The target was the Impact N-terminal domain-containing protein from Mycoplasmopsis bovis.

Target sequence: MYVARCEYEIKKSRFIGYVFDILSKEEVKTYEQMLRKEHKKSTHICHAYSFYNNQSHNSGFNDDGEPSGTAGRPIARAIQLKSVENIAVFVVRYYGGIKLGGGGLIRAYNKCANLVIDEYINIKRG

Starting binder sequence: SPEAALRLLERLADTDPLAGALALYVVADEFPEPDPERAREAIRIYRRSSEIDGISPEDLAIKRAALEDLRDYFRENPGDEEALRVVERALQ

Predicted complex (target, then binder):
């Protein structure tokens, strides 16, 4: 179950952010599969994660068919810059028919990730 | 905090060719008021990340596309005129 969720729209593309608490890569895969079932018509489900397991730090990201470096890396950077751990952040995109270009994609994925991570932080404080 | 984010991006400026573009996003999106000193800090990060040797053609193209988006953003959202100038010069 996700802890935080947000929506962000730009140039008719709809981006939906999710934050999950995780302790393992297996959970990342489980949540990815769950989101694919919920969002069967989405064009991309991109993610990044960061967690500690027995003193080992694990992190990664996935662009899910977006141009290399335009989705997963911006999400991973948002996690790093907000200094949060033991989370996975997913951003689901529904393409709206207007191209964003590489820079537009970087900005959109980073913005959506920041919004949902801010919501996560707010929930954890409450 | 956005201040902490800029500090982290400063540490990444010598290793990540996109660090400068992200620093400009932090200045644009994460602070409520424009501040010339903060924009100058982001510009310093941008200049350092621009000097990374061996940037792939793909990373260079992504950086250019990000600069185009930031140019459009700063034109539509005045308040960081120095940042707009830096972005416009980088695209020349």
């Amino acid at each position: 179950m996700y802890v935080a969720r947000c929506e962000y729209e730009i140039k008719k593309s709809r981006f939906i952010g999710y934050v999950f608490d995780i302790l393992s890569k297996e959970e990342v895969k489980t949540y990815e599969q769950m989101l694919r079932k919920e969002h069967k018509k989405s064009t991309h489900i991109c993610h990044a994660y960061s967690f500690y397991n027995n003193q080992s730090h694990n992190s990664g990201f996935n662009d899910d068919g977006e141009p290399s470096g335009t989705a997963g890396r911006p999400i991973a950077r948002a996690i790093q810059l907000k200094s949060v751990e033991n989370i996975a952040v997913f951003v689901v995109r529904y393409y709206g028919g207007i191209k964003l270009g590489g820079g537009g994609l970087i900005r959109a994925y980073n913005k959506c990730a920041n919004l949902v991570i801010d919501e996560y932080i707010n929930i954890k404080r409450g | 905090s956005p201040e902490a984010a800029l500090r982290l991006l400063e540490r990444l400026a010598d290793t990540d060719p996109l660090a400068g573009a992200l620093a400009l996003y932090v200045v644009a999106d994460e602070f409520p008021e424009p501040d010339p000193e903060r924009a100058r800090e982001a510009i310093r990060i941008y200049r350092r990340s621009s000097e990374i040797d061996g940037i792939s053609p793909e990373d260079l193209a992504i950086k250019r596309a990000a600069l185009e988006d930031l140019r459009d953003y700063f034109r539509e959202n005045p308040g960081d005129e120095e940042a707009l100038r830096v972005v416009e010069r980088a695209l020349q």

All structures and all gains or losses in binding described here were computational predictions, and none was checked by experiment.

## Candidate 1: Asp59

Changing Asp59 to Phe, in the binder's fourth helix, weakened the modelled interaction. An aromatic ring replaced a negative charge, but neither version could be placed reliably on the target, so no contact explained the loss. The starting design remained the template, the best design so far and the basis for the next candidate.

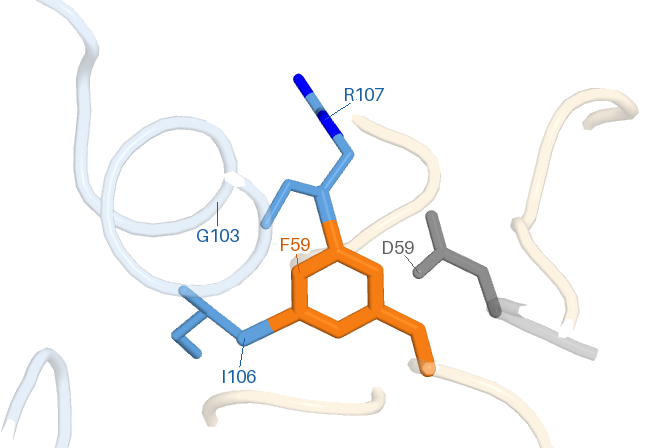
Asp59 to Phe near target Gly103, Ile106 and Arg107, with the old binder overlaid on the new pose, the old side chain gray, the new one orange and target residues blue. Throughout, dashed lines are the polar contacts of just the one model drawn; the discussion ignores those that don't recur across predictions.

## Candidate 2: Glu58

Next door, Glu58 to Asn also made the modelled interaction weaker. The side chain became shorter and neutral, but the binder still had no dependable position from which to read a cause. The substitution was dropped.

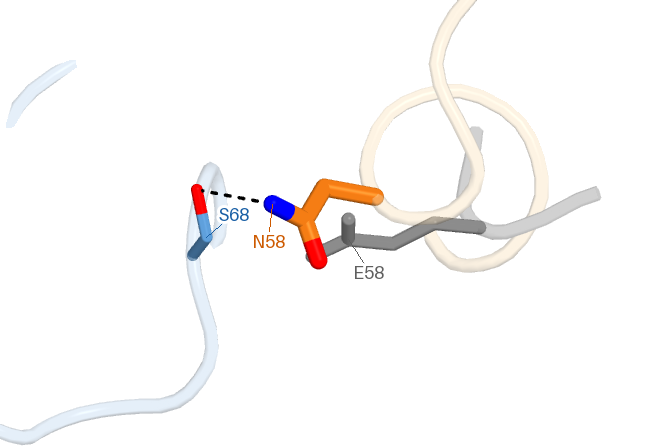
Glu58 to Asn, with target Ser68.

## Candidate 3: Leu22 and Glu88

With Leu22 to Tyr and Glu88 to Arg, the modelled interaction became much stronger, and the binder settled into a defined pose. Tyr22, in the second helix, lay against target Arg77 and Asn110, where a broad ring with a polar tip plausibly suited the long arginine side chain and the amide. Arg88, in the fifth helix, made no lasting contact with the target, although this pairing could not separate the two effects. Both were kept in the new template.

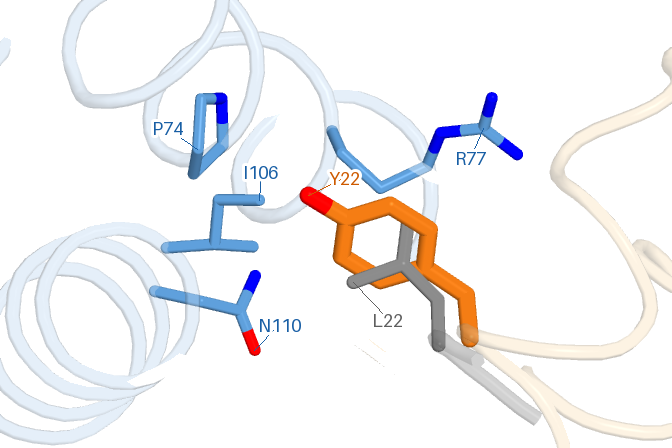
Leu22 to Tyr among target Pro74, Arg77, Ile106 and Asn110.

## Candidate 4: Tyr22 and Ile62

Returning Tyr22 to Leu while changing Ile62 to Met weakened the modelled interaction sharply. In the template, Tyr22 had rested on target Arg77 and Asn110, and Ile62, in the fourth helix, on target Gly69 and Ile106. The candidate had no reliable pose. Losing the ring or trading a branched side chain for a flexible one could each have contributed.

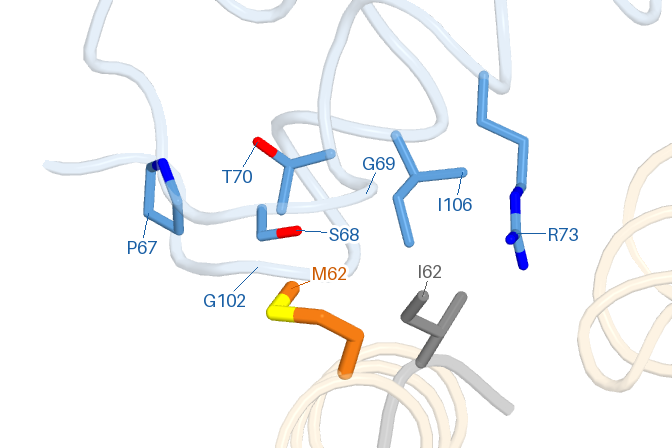
Ile62 to Met, with target residues including Gly69, Arg73 and Ile106.

## Candidate 5: Leu18 and Glu30

A much weaker modelled interaction followed Leu18 to Ala and Glu30 to Trp, and the placement became uncertain. Leu18, in the second helix, had only grazed target Arg73 and Arg77. Glu30, in a loop, had formed a salt bridge with target Lys82 and both touched and hydrogen-bonded to Asn114, despite the like charge of Asp118 nearby. Tryptophan cannot form that salt bridge, making it the likelier, though unproven, cause.

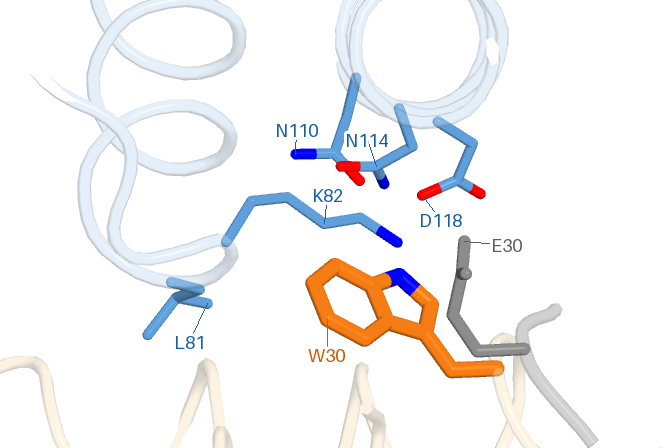
Glu30 to Trp near target Lys82, Asn114 and Asp118.

## Candidate 6: Glu58

Glu58 to Leu left the modelled interaction essentially unchanged. The glutamate's hydrogen bond to Ser68, in a target loop, gave way to a nonpolar contact with the same residue. That bond was apparently replaceable, but with nothing gained, the template kept Glu58.

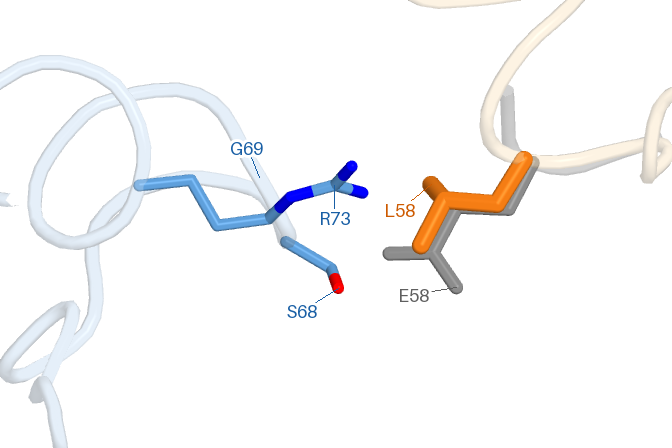
Glu58 to Leu beside target Ser68, Gly69 and Arg73.

## Candidate 7: Ala65

When the fourth helix had Ala65 changed to Val, the modelled interaction grew far weaker. Alanine had sat against target Gly102, and valine reached Gly103 as well, so the contacts alone did not explain the result. Glycines let a partner approach the backbone closely, and the branched valine may have been too bulky there. It is also less favorable in a helix.

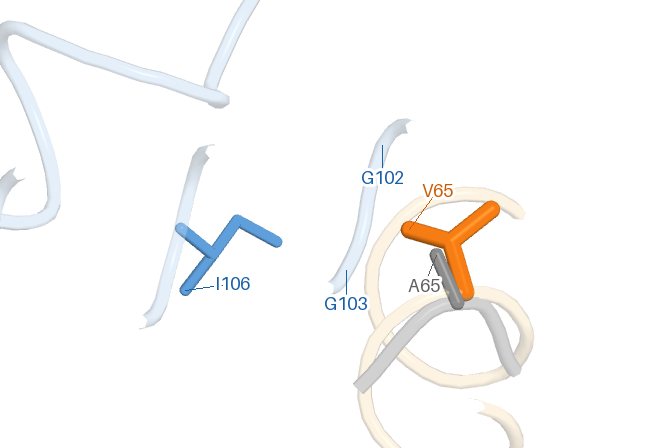
Ala65 to Val facing target Gly102, Gly103 and Ile106.

## Candidate 8: Asp16 and Ala28

Together, Asp16 to Ser and Ala28 to Trp greatly weakened the modelled interaction and left the pose unresolved. Asp16, in a binder loop, had made a salt bridge with target Arg77, which neutral serine could not replace. Ala28, in the second helix, had just brushed target Arg107, and tryptophan may have needed more room than was available. Either change could have been responsible.

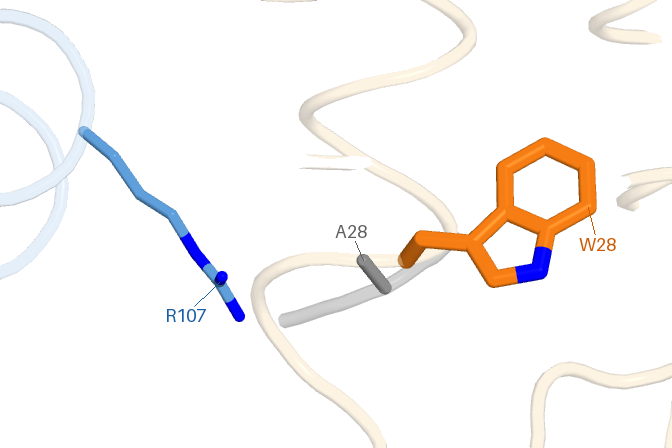
Ala28 to Trp near target Arg107, with the variant overlaid on the earlier design's pose.

## Candidate 9: Glu30 and Asp69

The modelled interaction was far weaker with Glu30 to Asp and Asp69 to Ser, and no dependable pose remained. Aspartate kept the charge at position 30 but had less reach toward target Lys82 and Asn114. Binder Asp69, in the fourth helix, had nestled against target Gly103 and Arg107, forming a salt bridge with the arginine that serine could not make. Both ends of this pairing thus put a salt bridge at risk.

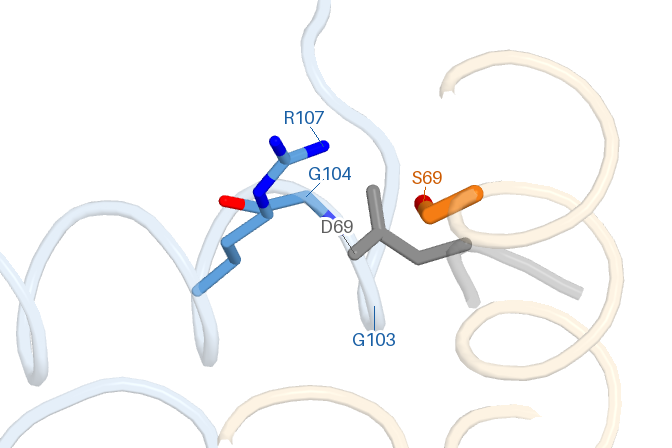
Asp69 to Ser by target Gly103, Gly104 and Arg107.

## Candidate 10: Ala28 and Glu58

Combining Ala28 to Asp with Glu58 to Asn gave a weaker modelled interaction. Asp28 turned a glancing contact with target Arg107 into a salt bridge. However, Asn58 only skimmed target Ser68, where glutamate had made a hydrogen bond, and binder Glu30 lost its snug fit against target Asn114. An added salt bridge was no guarantee of a net gain, and the template stayed as it was.

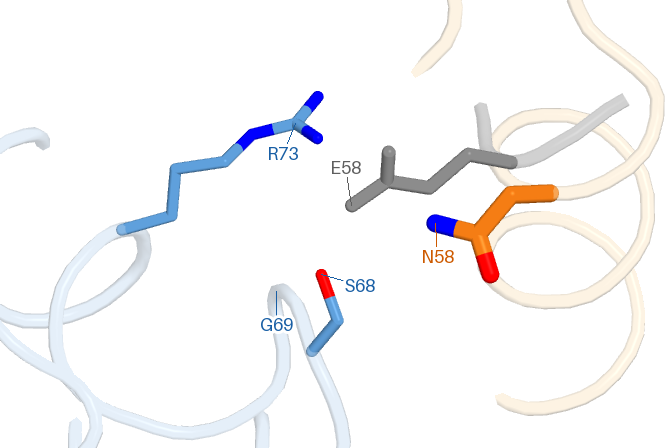
Glu58 to Asn near target Ser68, Gly69 and Arg73.

## Candidate 11: Ala66

Ala66 to Met, in the fourth helix, strengthened the modelled interaction. Alanine had scarcely reached target Gly103, whereas methionine extended to Ile106. Covering that hydrophobic side chain probably outweighed the loss of the contact between binder Ala65 and target Gly102. This candidate became the template.

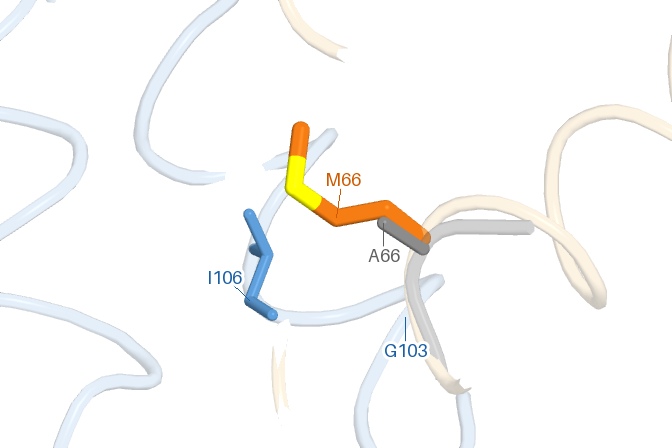
Ala66 to Met alongside target Gly103 and Ile106.

## Candidate 12: Asp69

Switching Asp69 to Ile made the modelled interaction much weaker. Isoleucine still touched target Gly103 but lost both the close contact and the salt bridge with Arg107. The disturbance spread: binder Tyr22 came away from target Asn110, and binder Tyr25 lost its contact with Ile106 and its hydrogen bond to the Gly103 backbone. The acid seemed to help seat the second helix as well as its own.

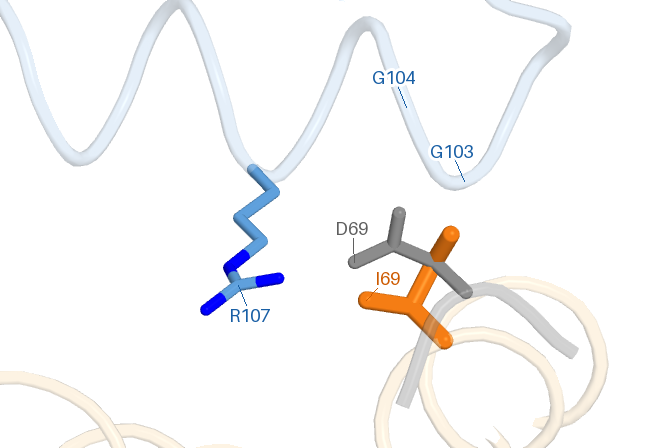
Asp69 to Ile, with target Gly103, Gly104 and Arg107.

## Candidate 13: Leu9 and Tyr22

Leu9 to Glu with Tyr22 to Val produced a far weaker modelled interaction and no trustworthy placement. Leu9, in the first helix, had leaned on target Leu81, an unwelcoming partner for a charge. Valine was probably too short to span target Arg77 and Asn110 as tyrosine had. Their separate costs were unknown.

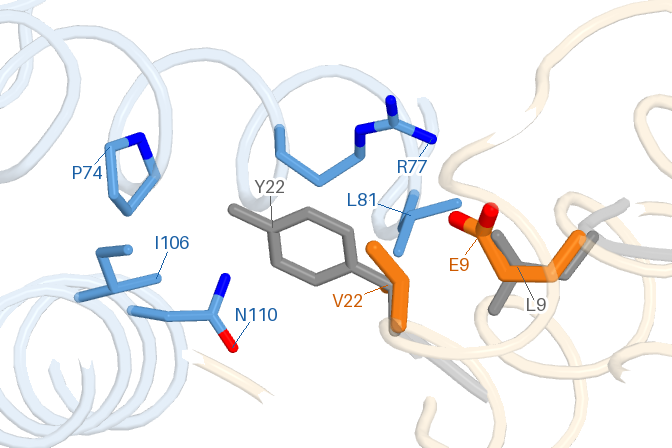
Tyr22 to Val and Leu9 to Glu, with target Arg77, Leu81 and Asn110 and the variant overlaid on the earlier design's pose.

## Candidate 14: Asp69

After Asp69 to Glu, the modelled interaction held about steady. Glutamate preserved the salt bridge with target Arg107 and the contacts with it and Gly103, and also reached Gly104. Binder Tyr22 traded target Asn110 for Ile106, while binder Ala65 regained Gly102. Set beside the isoleucine result, this suggested that charge mattered more here than exact length. The template retained Asp69.

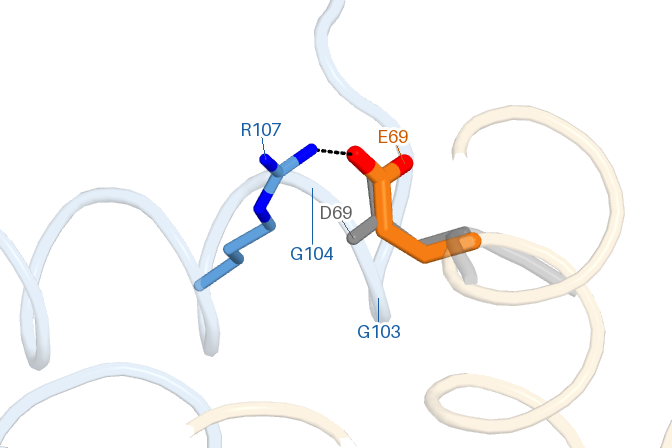
Asp69 to Glu next to target Gly103, Gly104 and Arg107.

## Candidate 15: Leu9 and Ala28

Changing Leu9 to Ile and Ala28 to Tyr weakened the modelled interaction severely, leaving the pose uncertain. Isoleucine stayed hydrophobic, but its different branching may have fitted target Leu81 poorly. Tyrosine, like tryptophan earlier, put a large ring where alanine had lightly met target Arg107. Crowding was plausible, but neither ring was tested alone.

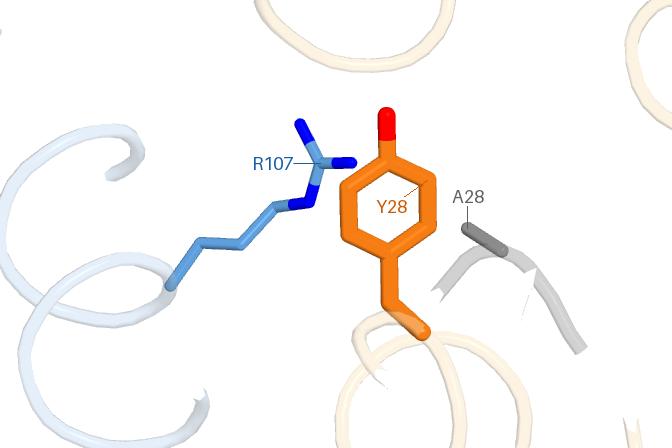
Ala28 to Tyr by target Arg107, with the variant overlaid on the earlier design's pose.

## Candidate 16: Tyr25 and Tyr73

Tyr25 to Arg and Tyr73 to Phe made little difference to the modelled interaction. Tyr25, in the second helix, had hydrogen-bonded to the target's Gly103 backbone and lain across Ile106 and Arg107. Arg25 kept only the Arg107 contact, bringing like charges together. Binder Phe73, in the fourth helix, lost the tyrosine's hold on Arg107.

Elsewhere, binder Tyr22 left target Asn110, and binder Asp29 lost its salt bridge with Arg107 and its contact with Lys111, while Ala65 regained target Gly102. The contacts did not explain why so many losses cost so little. Neither substitution was kept.

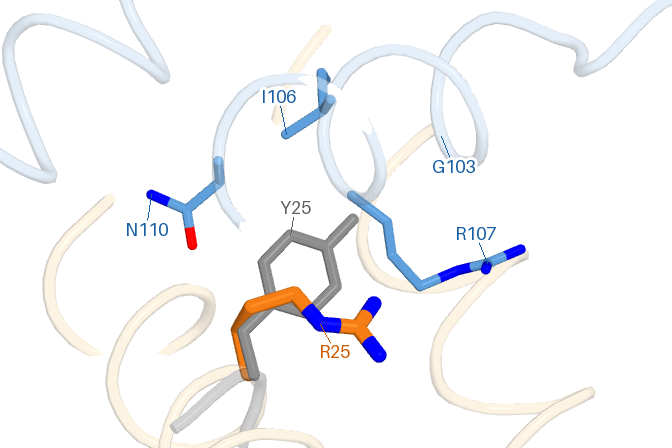
Tyr25 to Arg among target Gly103, Ile106, Arg107 and Asn110.

## Candidate 17: Tyr22

On its own, Tyr22 to Leu left the modelled interaction far weaker. Leucine still met target Arg77 but not Asn110, and binder Glu58 lost the salt bridge it made with target Arg73 in this template. This isolated the tyrosine's importance. Because other candidates had given up the Asn110 contact at little cost, the ring's overall fit probably mattered more than that one contact.

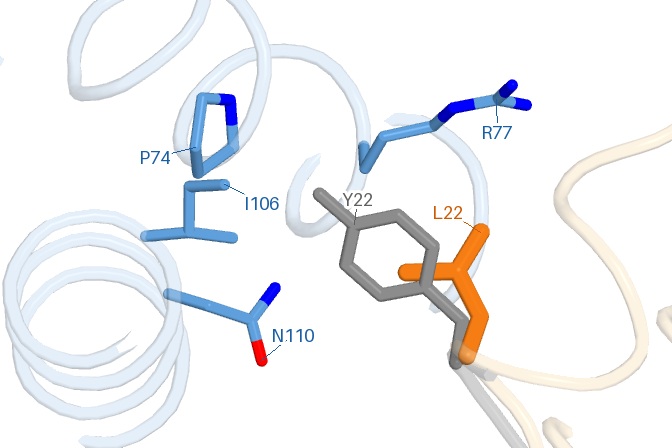
Tyr22 to Leu, with target Pro74, Arg77, Ile106 and Asn110.

## What the predictions favored

The best design was candidate 11, carrying Leu22 to Tyr, Ala66 to Met and Glu88 to Arg. It had a confidently predicted interface and a far stronger modelled interaction than the starting design.

Final binder sequence: SPEAALRLLERLADTDPLAGAYALYVVADEFPEPDPERAREAIRIYRRSSEIDGISPEDLAIKRAMLEDLRDYFRENPGDEEALRVVRRALQ

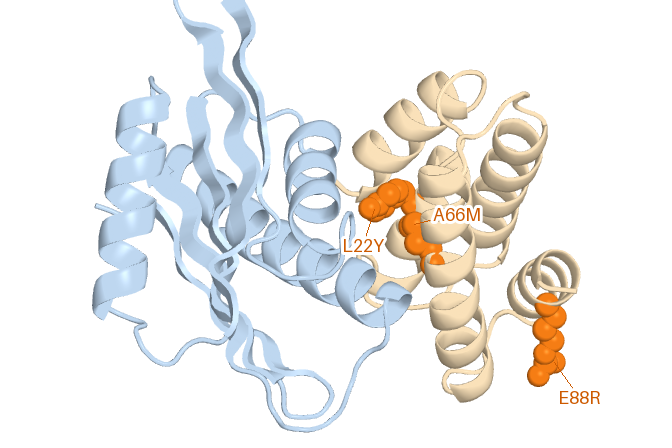
The final complex, with the target pale blue, the binder pale orange and side chains that differ from the start as orange spheres.

The predictions favored a binder that met this target's positive charges with acids and covered its hydrophobic patches. The clearest preferences were tyrosine at binder position 22, against target Arg77 and Asn110; an acid at 69, facing Arg107; and methionine over alanine at 66, reaching Ile106.

Around these, binder Asp16 paired with target Arg77, Asp29 with Arg107, Glu30 with Lys82, and Glu58 and Asp59 with Arg73. Binder Leu8 and Leu9 covered target Leu81. Binder Tyr25 and Tyr73 lay against target Arg107, though their joint replacement was tolerated, as was leucine at 58 in an earlier template.

The predictions argued against leucine at binder position 22, isoleucine at 69 and valine at 65, where alanine better suited the target's glycine-rich surface. Large rings at 28 and changes to Leu9, Asp16 or Glu30 also looked risky, although that evidence came only from paired substitutions.